User: A glutamate sits on a loop of my target, beside strands rich in arginines and aromatic residues. The protein is a single-stranded DNA-binding protein from a Saprospiraceae bacterium, and the binder is a nanobody, numbered sequentially along its chain.

Target: MKNLFNTVQLIGHLGQKPEIFTLETGRMVARVSLATNEQYYSSSGEKVNNTSWHNLVAWDKKANFLEKYFAKGNRVLVHGRIATRQYEDKNGIKRNVTEVIVSDLMKFDKSEV

Starting nanobody: QVKLQESGGGLVQPGGSLRLSCASSVPVSSIVSMGWYRQAPGKQRELVAGIDRDGDTKYADSVKGRFTISRDDAKNTVFLQMNSLTTEDTAVYYCNALNWPPLSLEKYWGQGTQVTVSS

Modelled complex:
Amino acid sequence: MKNLFNTVQLIGHLGQKPEIFTLETGRMVARVSLATNEQYYSSSGEKVNNTSWHNLVAWDKKANFLEKYFAKGNRVLVHGRIATRQYEDKNGIKRNVTEVIVSDLMKFDKSEV
Amino acid sequence: QVKLQESGGGLVQPGGSLRLSCASSVPVSSIVSMGWYRQAPGKQRELVAGIDRDGDTKYADSVKGRFTISRDDAKNTVFLQMNSLTTEDTAVYYCNALNWPPLSLEKYWGQGTQVTVSS
């Protein structure tokens, strides 16, 4: 049963080639940004585009899958959960970052070349 | 900055035990991965044990069955229980942590604590 208290679905484009890292425990993690775009029309009829960026994090098998089969610009559907964590920046200031922890990921069909 | 402070080192006889502690300036539950490394005189620093946020662990073959890594989120501390110590375990032991800013991957090290195993 999926966790209904914390779930998100996003459709968008990857901002870069996914990067992978292996922890000391042997676990794999990948991260990559995802752009989601919205369009609407202003009262004057002008088209307005808005882009939001999301931090994707994938673990273990999903990390390997993301690293192996995905690239910058791929259009993807992501299911996951939102998690916030703290880190300390170079100036010693505690910051929060919000990430999407990937549970399921699929690439939309790529045109044949 | 993540700051790490080791304690619990000292002089111990072969066959003895020590418990090392690594106190963190930030919640250990928020750190991606932590571990213990050691460096003997004239040797390279080597991984001894690691633990991640989910509690998964890994040990060097030379310490399996003798050493146990654990963490206590309430005390904000990672521990290394070292049993059945031998002279080969003599080294400076360093705690490390992996901090994971959005655009980088950063490792932090404690200052080290000396463990000496001798008669």

Expert: That glutamate is the target's Glu24, which meets the binder's Tyr37 and Lys107. Nearby, the binder's CDR2 aspartates pair with the target's Arg27, while Trp100 in CDR3 lies across the target's strands. Every structure and binding outcome here is computed rather than measured.

User: In the binder's CDR3, Pro102 rests on the target's Tyr87 and Val97, and Leu103 grazes its Arg31. Do glycine in place of Pro102 and threonine in place of Leu103 undermine binding?

Expert: No, the mutant is predicted to keep pace. Gly102 hydrogen-bonds to Arg31 through its backbone, perhaps offsetting lost packing and two neighboring bonds that disappear. The start remains the working design.

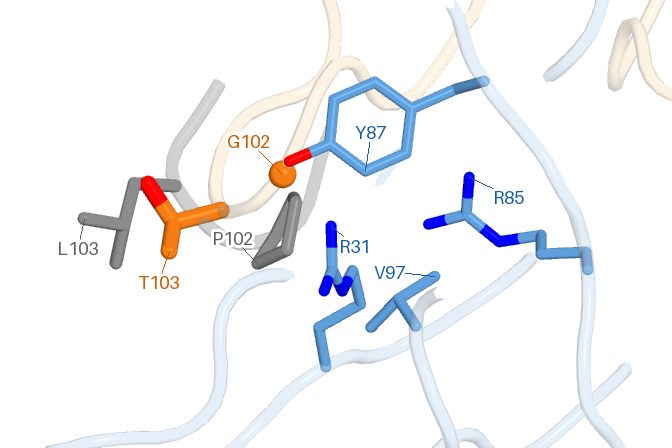
Glycine at 102 and threonine at 103 near the target's Arg31 and Tyr87, with old side chains gray, new ones orange and target residues blue. In every panel, a dashed line is a polar contact in that particular model; a bond that most other predictions lack is treated as absent in the text.

User: Ser33 in CDR1 touches the target's Leu23, and Asp56 in CDR2 pairs with its Arg27. Gain, loss or no change from glycine in place of Ser33 and proline in place of Asp56?

Expert: No predicted change, so neither stays. Both contacts vanish, but the binder's Asp52 and Asp54 may be enough to satisfy Arg27.

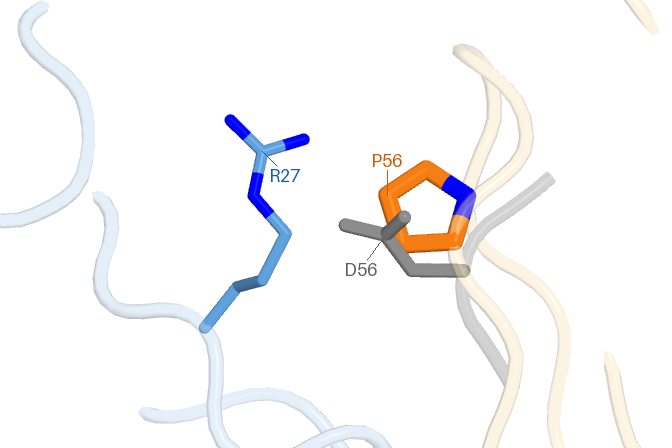
Proline at 56 with the target's Arg27.

User: Ile51 brushes the target's Thr25, while Tyr108 has no lasting target contact. What would you expect from leucine in place of Ile51 and glycine in place of Tyr108?

Expert: Expect roughly unchanged binding, so the working design stands. Leu51 brushes Thr25 too, and both positions seem peripheral.

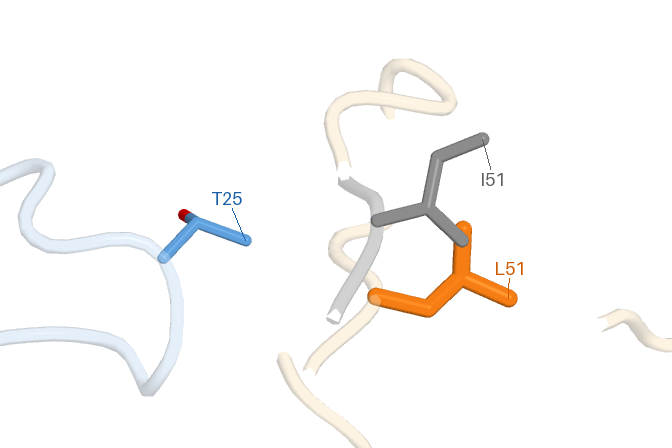
Leucine at 51 with the target's Thr25.

User: Asp52 lies against the target's Thr25 and pairs with Arg27; Asn99 skims its Tyr87 and Glu88. Tell me what leucine in place of Asp52 and aspartate in place of Asn99 do to affinity.

Expert: They lower predicted affinity and are dropped. No reliable binding arrangement emerges. Losing a salt bridge or bringing negative charge near Glu88 could be responsible.

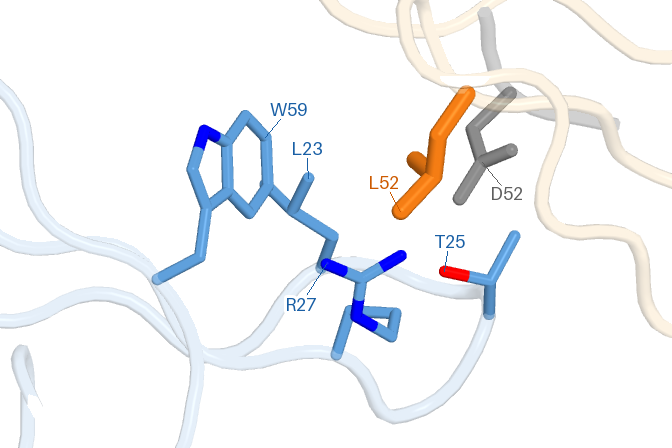
Leucine at 52 with the target's Leu23, Thr25, Arg27 and Trp59.

User: Asp56 pairs with the target's Arg27, and Pro102 covers its Tyr87 and Val97. Would arginine in place of Asp56 and leucine in place of Pro102 be worth keeping?

Expert: Not especially; predicted binding barely changes. Arg56 approaches the like-charged Arg27 but pairs with the target's Asp60, which may compensate. Leu102 keeps Tyr87 and bonds to Arg31 through its backbone, while the binder's Trp100 loses some packing.

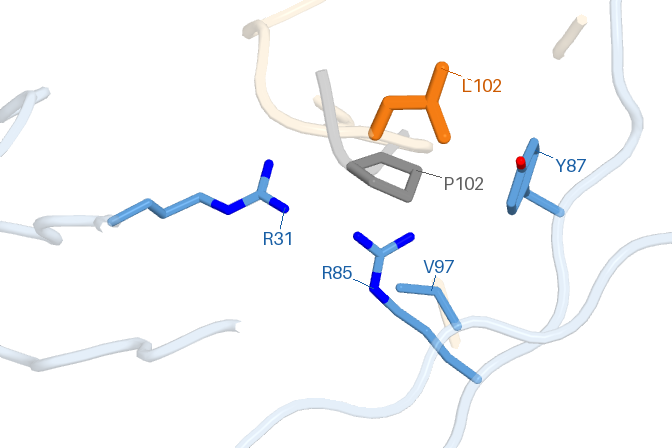
Leucine at 102 with the target's Arg31, Arg85, Tyr87 and Val97.

User: Do tyrosine in place of Asp56 and valine in place of Leu103 undermine binding, given the old contacts with the target's Arg27 and Arg31?

Expert: No, the modelled binding holds level, and neither is adopted. Tyr56 lies against Arg27, and Val103's backbone bonds to Arg31. Position 56 apparently needs no negative charge.

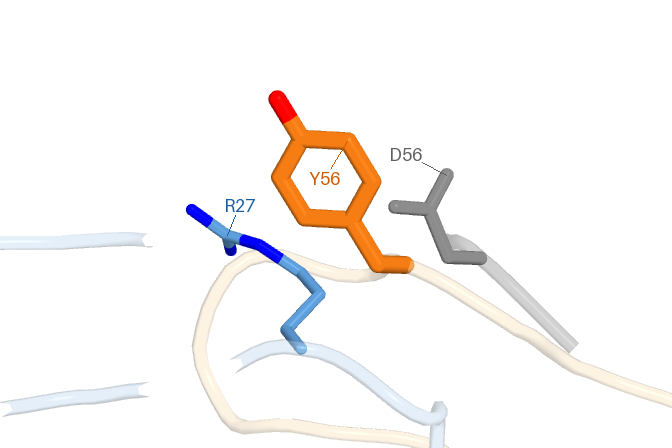
Tyrosine at 56 with the target's Arg27.

User: Leu98 in CDR3 sits against the target's Phe21, and Asp56 still pairs with Arg27. Gain, loss or no change from histidine in place of Asp56 and isoleucine in place of Leu98?

Expert: A predicted gain, making this the working design. His56 only grazes the target's Thr25 and Arg27, while Ile98 now meets its Glu24. Isoleucine's branching may fit better, but neither mutation is isolated.

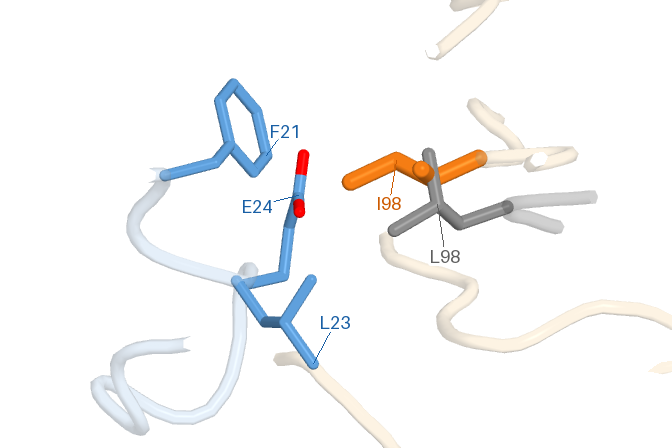
Isoleucine at 98 with the target's Phe21, Leu23 and Glu24.

User: Lys58 in CDR2 leans on the target's Thr25, and Ser104 makes a backbone bond with its Arg31. What would you expect from glutamine in place of both Lys58 and Ser104?

Expert: Expect weaker binding, likely, so both are set aside. The complex cannot be modelled with confidence, leaving the cause unclear.

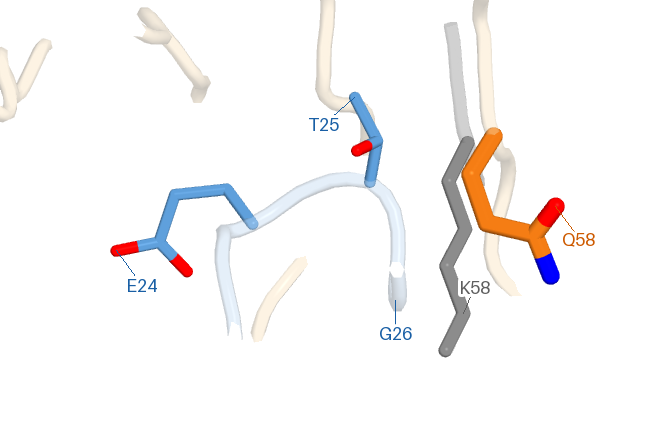
Glutamine at 58 with the target's Glu24, Thr25 and Gly26.

User: Ile51 brushes the target's Thr25, and Asn96 in CDR3 hydrogen-bonds to its Glu24. Tell me what proline in place of Ile51 and phenylalanine in place of Asn96 do to affinity.

Expert: They lower it in the prediction, which yields no trustworthy complex, and neither stays. Phenylalanine cannot make that hydrogen bond, and proline may distort the strand entering CDR2.

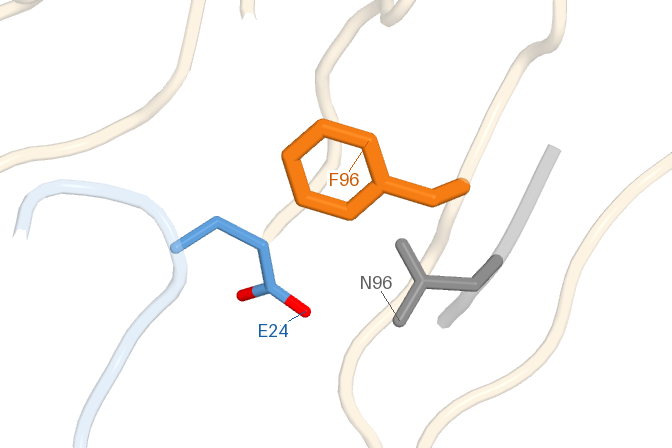
Phenylalanine at 96 with the target's Glu24.

User: Gly50 lies just beside the target's Glu24 and Thr25, and Asp54 pairs with its Arg27. Would asparagine in place of Gly50 and threonine in place of Asp54 be worth keeping?

Expert: No, predicted binding declines, and the binder's placement becomes uncertain. Crowding at 50 or the missing charge at 54 could explain it.

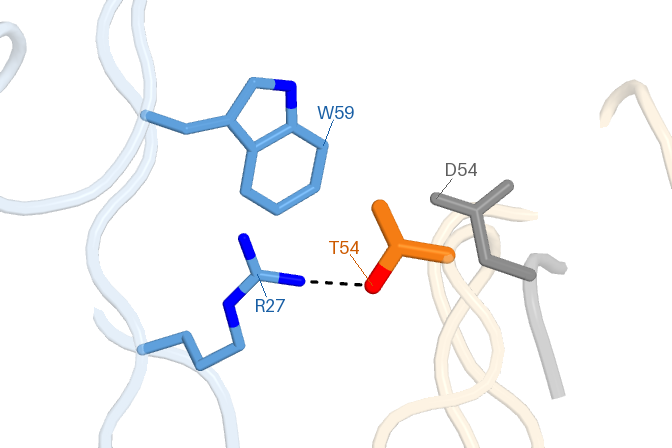
Threonine at 54 with the target's Arg27 and Trp59.

User: Asn96 bonds to the target's Glu24, and Leu103 now touches the target's Val32. Do tyrosine in place of Asn96 and threonine in place of Leu103 undermine the working design?

Expert: No, they are predicted to build on it, and both carry forward. Tyr96 packs against Glu24 as the binder's Ile98 leaves it, Thr103 skims Arg31, and the binder's Asp52 gains a hydrogen bond to Thr25. The ring's broad surface may help, though the credit cannot be divided.

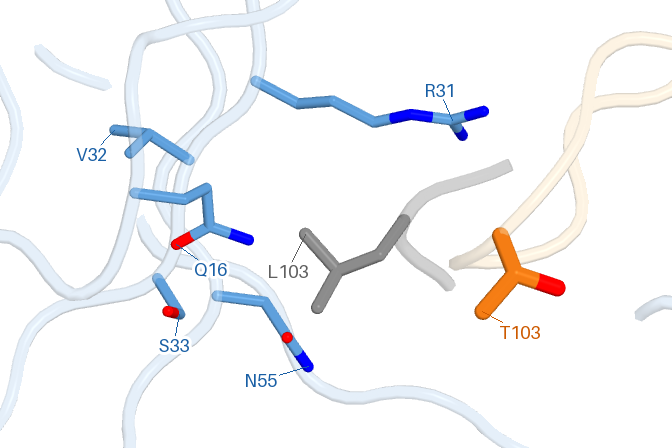
Threonine at 103 with the target's Arg31, Val32 and Asn55.

User: Pro101 touches the target's Tyr87 and makes a backbone bond with Arg31; Pro102 covers Tyr87 and Val97. Gain, loss or no change from glutamine in place of Pro101 and glycine in place of Pro102?

Expert: A large predicted gain, giving a new working design. Gln101 keeps Tyr87 and bonds to the backbone of the target's Glu88. The backbones of the binder's Gly102 and Thr103 bond to the target's Arg85 and Arg31, respectively, although Asp52 loses its salt bridge. Removing two rigid prolines plausibly lets the loop settle. Gly102 brought no gain earlier, so it may need its new neighbors.

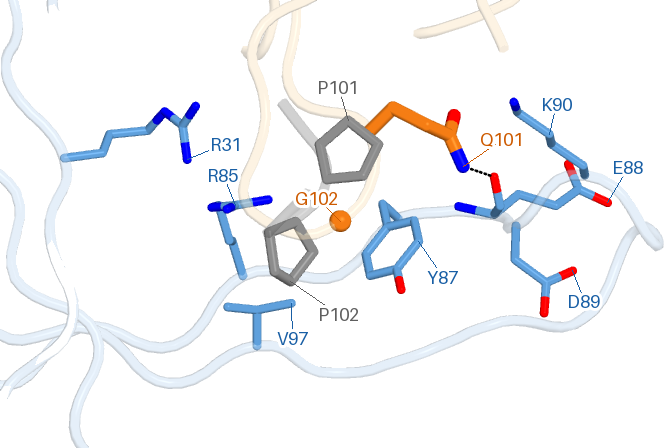
Glutamine at 101 and glycine at 102 with the target's Arg31, Arg85, Tyr87 and Glu88.

User: Tyr96 rests on the target's Glu24, and Lys107 forms a salt bridge with it. What would you expect from phenylalanine in place of Tyr96 and threonine in place of Lys107?

Expert: Expect much weaker binding, so both are dropped. Phe96 keeps the packing, but Thr107 merely brushes the target's Phe21. The lost salt bridge is the likelier cause.

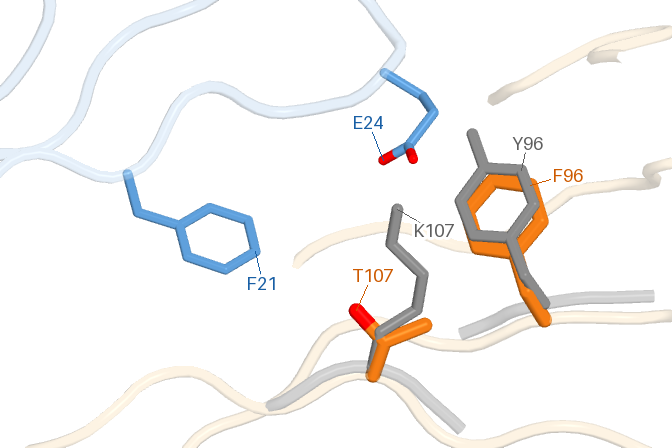
Phenylalanine at 96 and threonine at 107 with the target's Phe21 and Glu24.

User: Leu105 in CDR3 covers the target's Phe21 and Val29. Tell me what tyrosine in place of Leu105 does to affinity, alongside arginine in place of Tyr96, the ring on Glu24.

Expert: Together they lower predicted affinity sharply, and neither stays. Tyr105 extends its contacts to the target's Arg31. Arg96 pairs with Glu24, but the binder's Lys107 no longer does, suggesting the new bridge is a poor substitute.

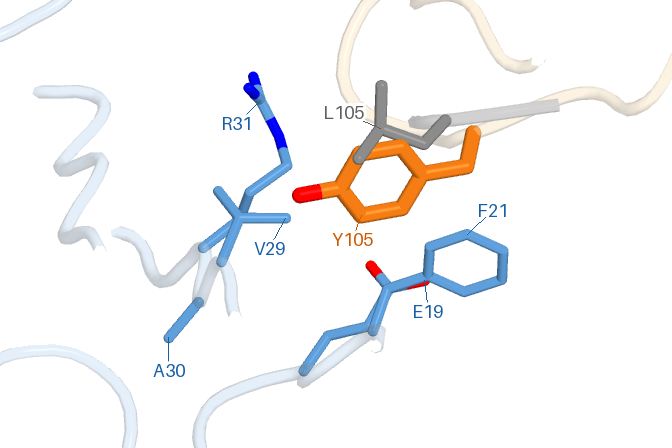
Tyrosine at 105 with the target's Phe21, Val29 and Arg31.

User: Tyr96 still meets the target's Glu24, and Ser104 now barely reaches its Arg31. Would phenylalanine in place of Tyr96 and alanine in place of Ser104 be worth keeping?

Expert: Not especially; computed binding barely changes. Both contacts persist, so neither hydroxyl seems necessary. This also points to Thr107, and more tentatively Pro51, in the earlier losses involving Phe96.

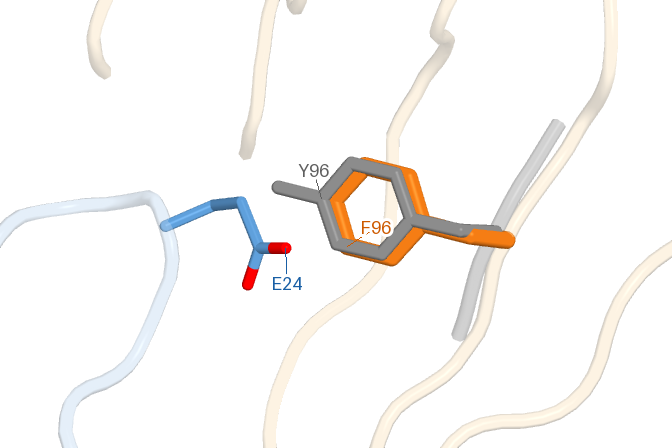
Phenylalanine at 96 with the target's Glu24.

User: The binder's Ser33 touches the target's Leu23, and Ile98 now sits against its Phe21 and Leu23. Does tyrosine in place of both Ser33 and Ile98 undermine binding?

Expert: Yes, severely in the prediction, so the working design stands. Tyr33 spreads over Leu23, Glu24 and Thr25, and Tyr98 adds a hydrogen bond to Glu24. Yet the binder's Lys107 loses Glu24 and its Asp52 loses Thr25. The bulky rings probably displace better contacts.

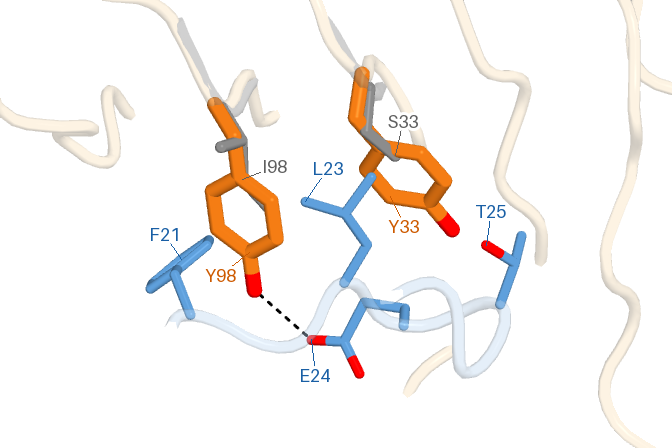
Tyrosines at 33 and 98 with the target's Phe21, Leu23, Glu24 and Thr25.

User: Ile98 touches the target's Phe21 and Leu23, and Gly102's backbone bonds to its Arg85. Gain, loss or no change from leucine in place of Ile98 and proline in place of Gly102?

Expert: A large predicted loss, so neither reversion stays. Leu98 misses Phe21, Pro102 trades the Arg85 bond for packing on Tyr87, and the binder's Trp100 leaves the target's Val57. Proline's rigidity and lack of a backbone NH may matter, though leucine could share the blame.

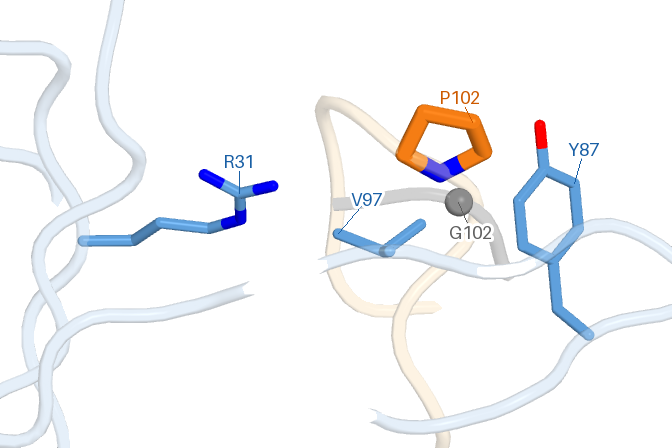
Proline at 102 with the target's Arg31, Tyr87 and Val97.

User: Which design comes out best, and what does this target want?

Expert: The best carries His56, Tyr96, Ile98, Gln101, Gly102 and Thr103. It has a confidently modelled interface and is predicted to bind far better than the start.

Final nanobody: QVKLQESGGGLVQPGGSLRLSCASSVPVSSIVSMGWYRQAPGKQRELVAGIDRDGHTKYADSVKGRFTISRDDAKNTVFLQMNSLTTEDTAVYYCYAINWQGTSLEKYWGQGTQVTVSS

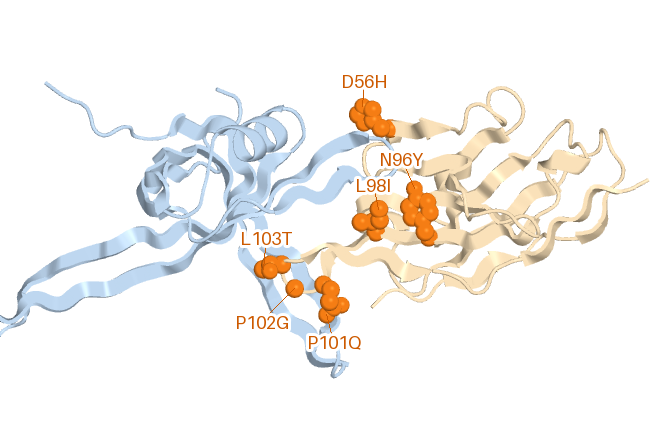
The final complex, with the target pale blue, the binder pale orange and side chains that differ from the start as orange spheres.

The predictions favor surrounding the target's Glu24 with the binder's Lys107, Tyr37 and an aromatic ring at 96. They favor medium-sized aliphatic side chains, Ile98 and Leu105, on the target's patch of Phe21, Leu23 and Val29. The binder's Trp100, never varied, lies on the target's Arg31, Val57 and Arg85, followed by a flexible, polar stretch at 101 to 103 that hydrogen-bonds to Glu88, Arg85 and Arg31. In CDR2, they favor retaining Asp52 by the target's Thr25 and Asp54 by its Arg27, while 56 tolerates variety.

Since the mutations come in pairs, individual roles remain inferences. The predictions argue against proline at 51, restoring proline at 102 along with leucine at 98, and tyrosines together at 33 and 98. Above all, they disfavor changes that break the salt bridge between the binder's Lys107 and the target's Glu24.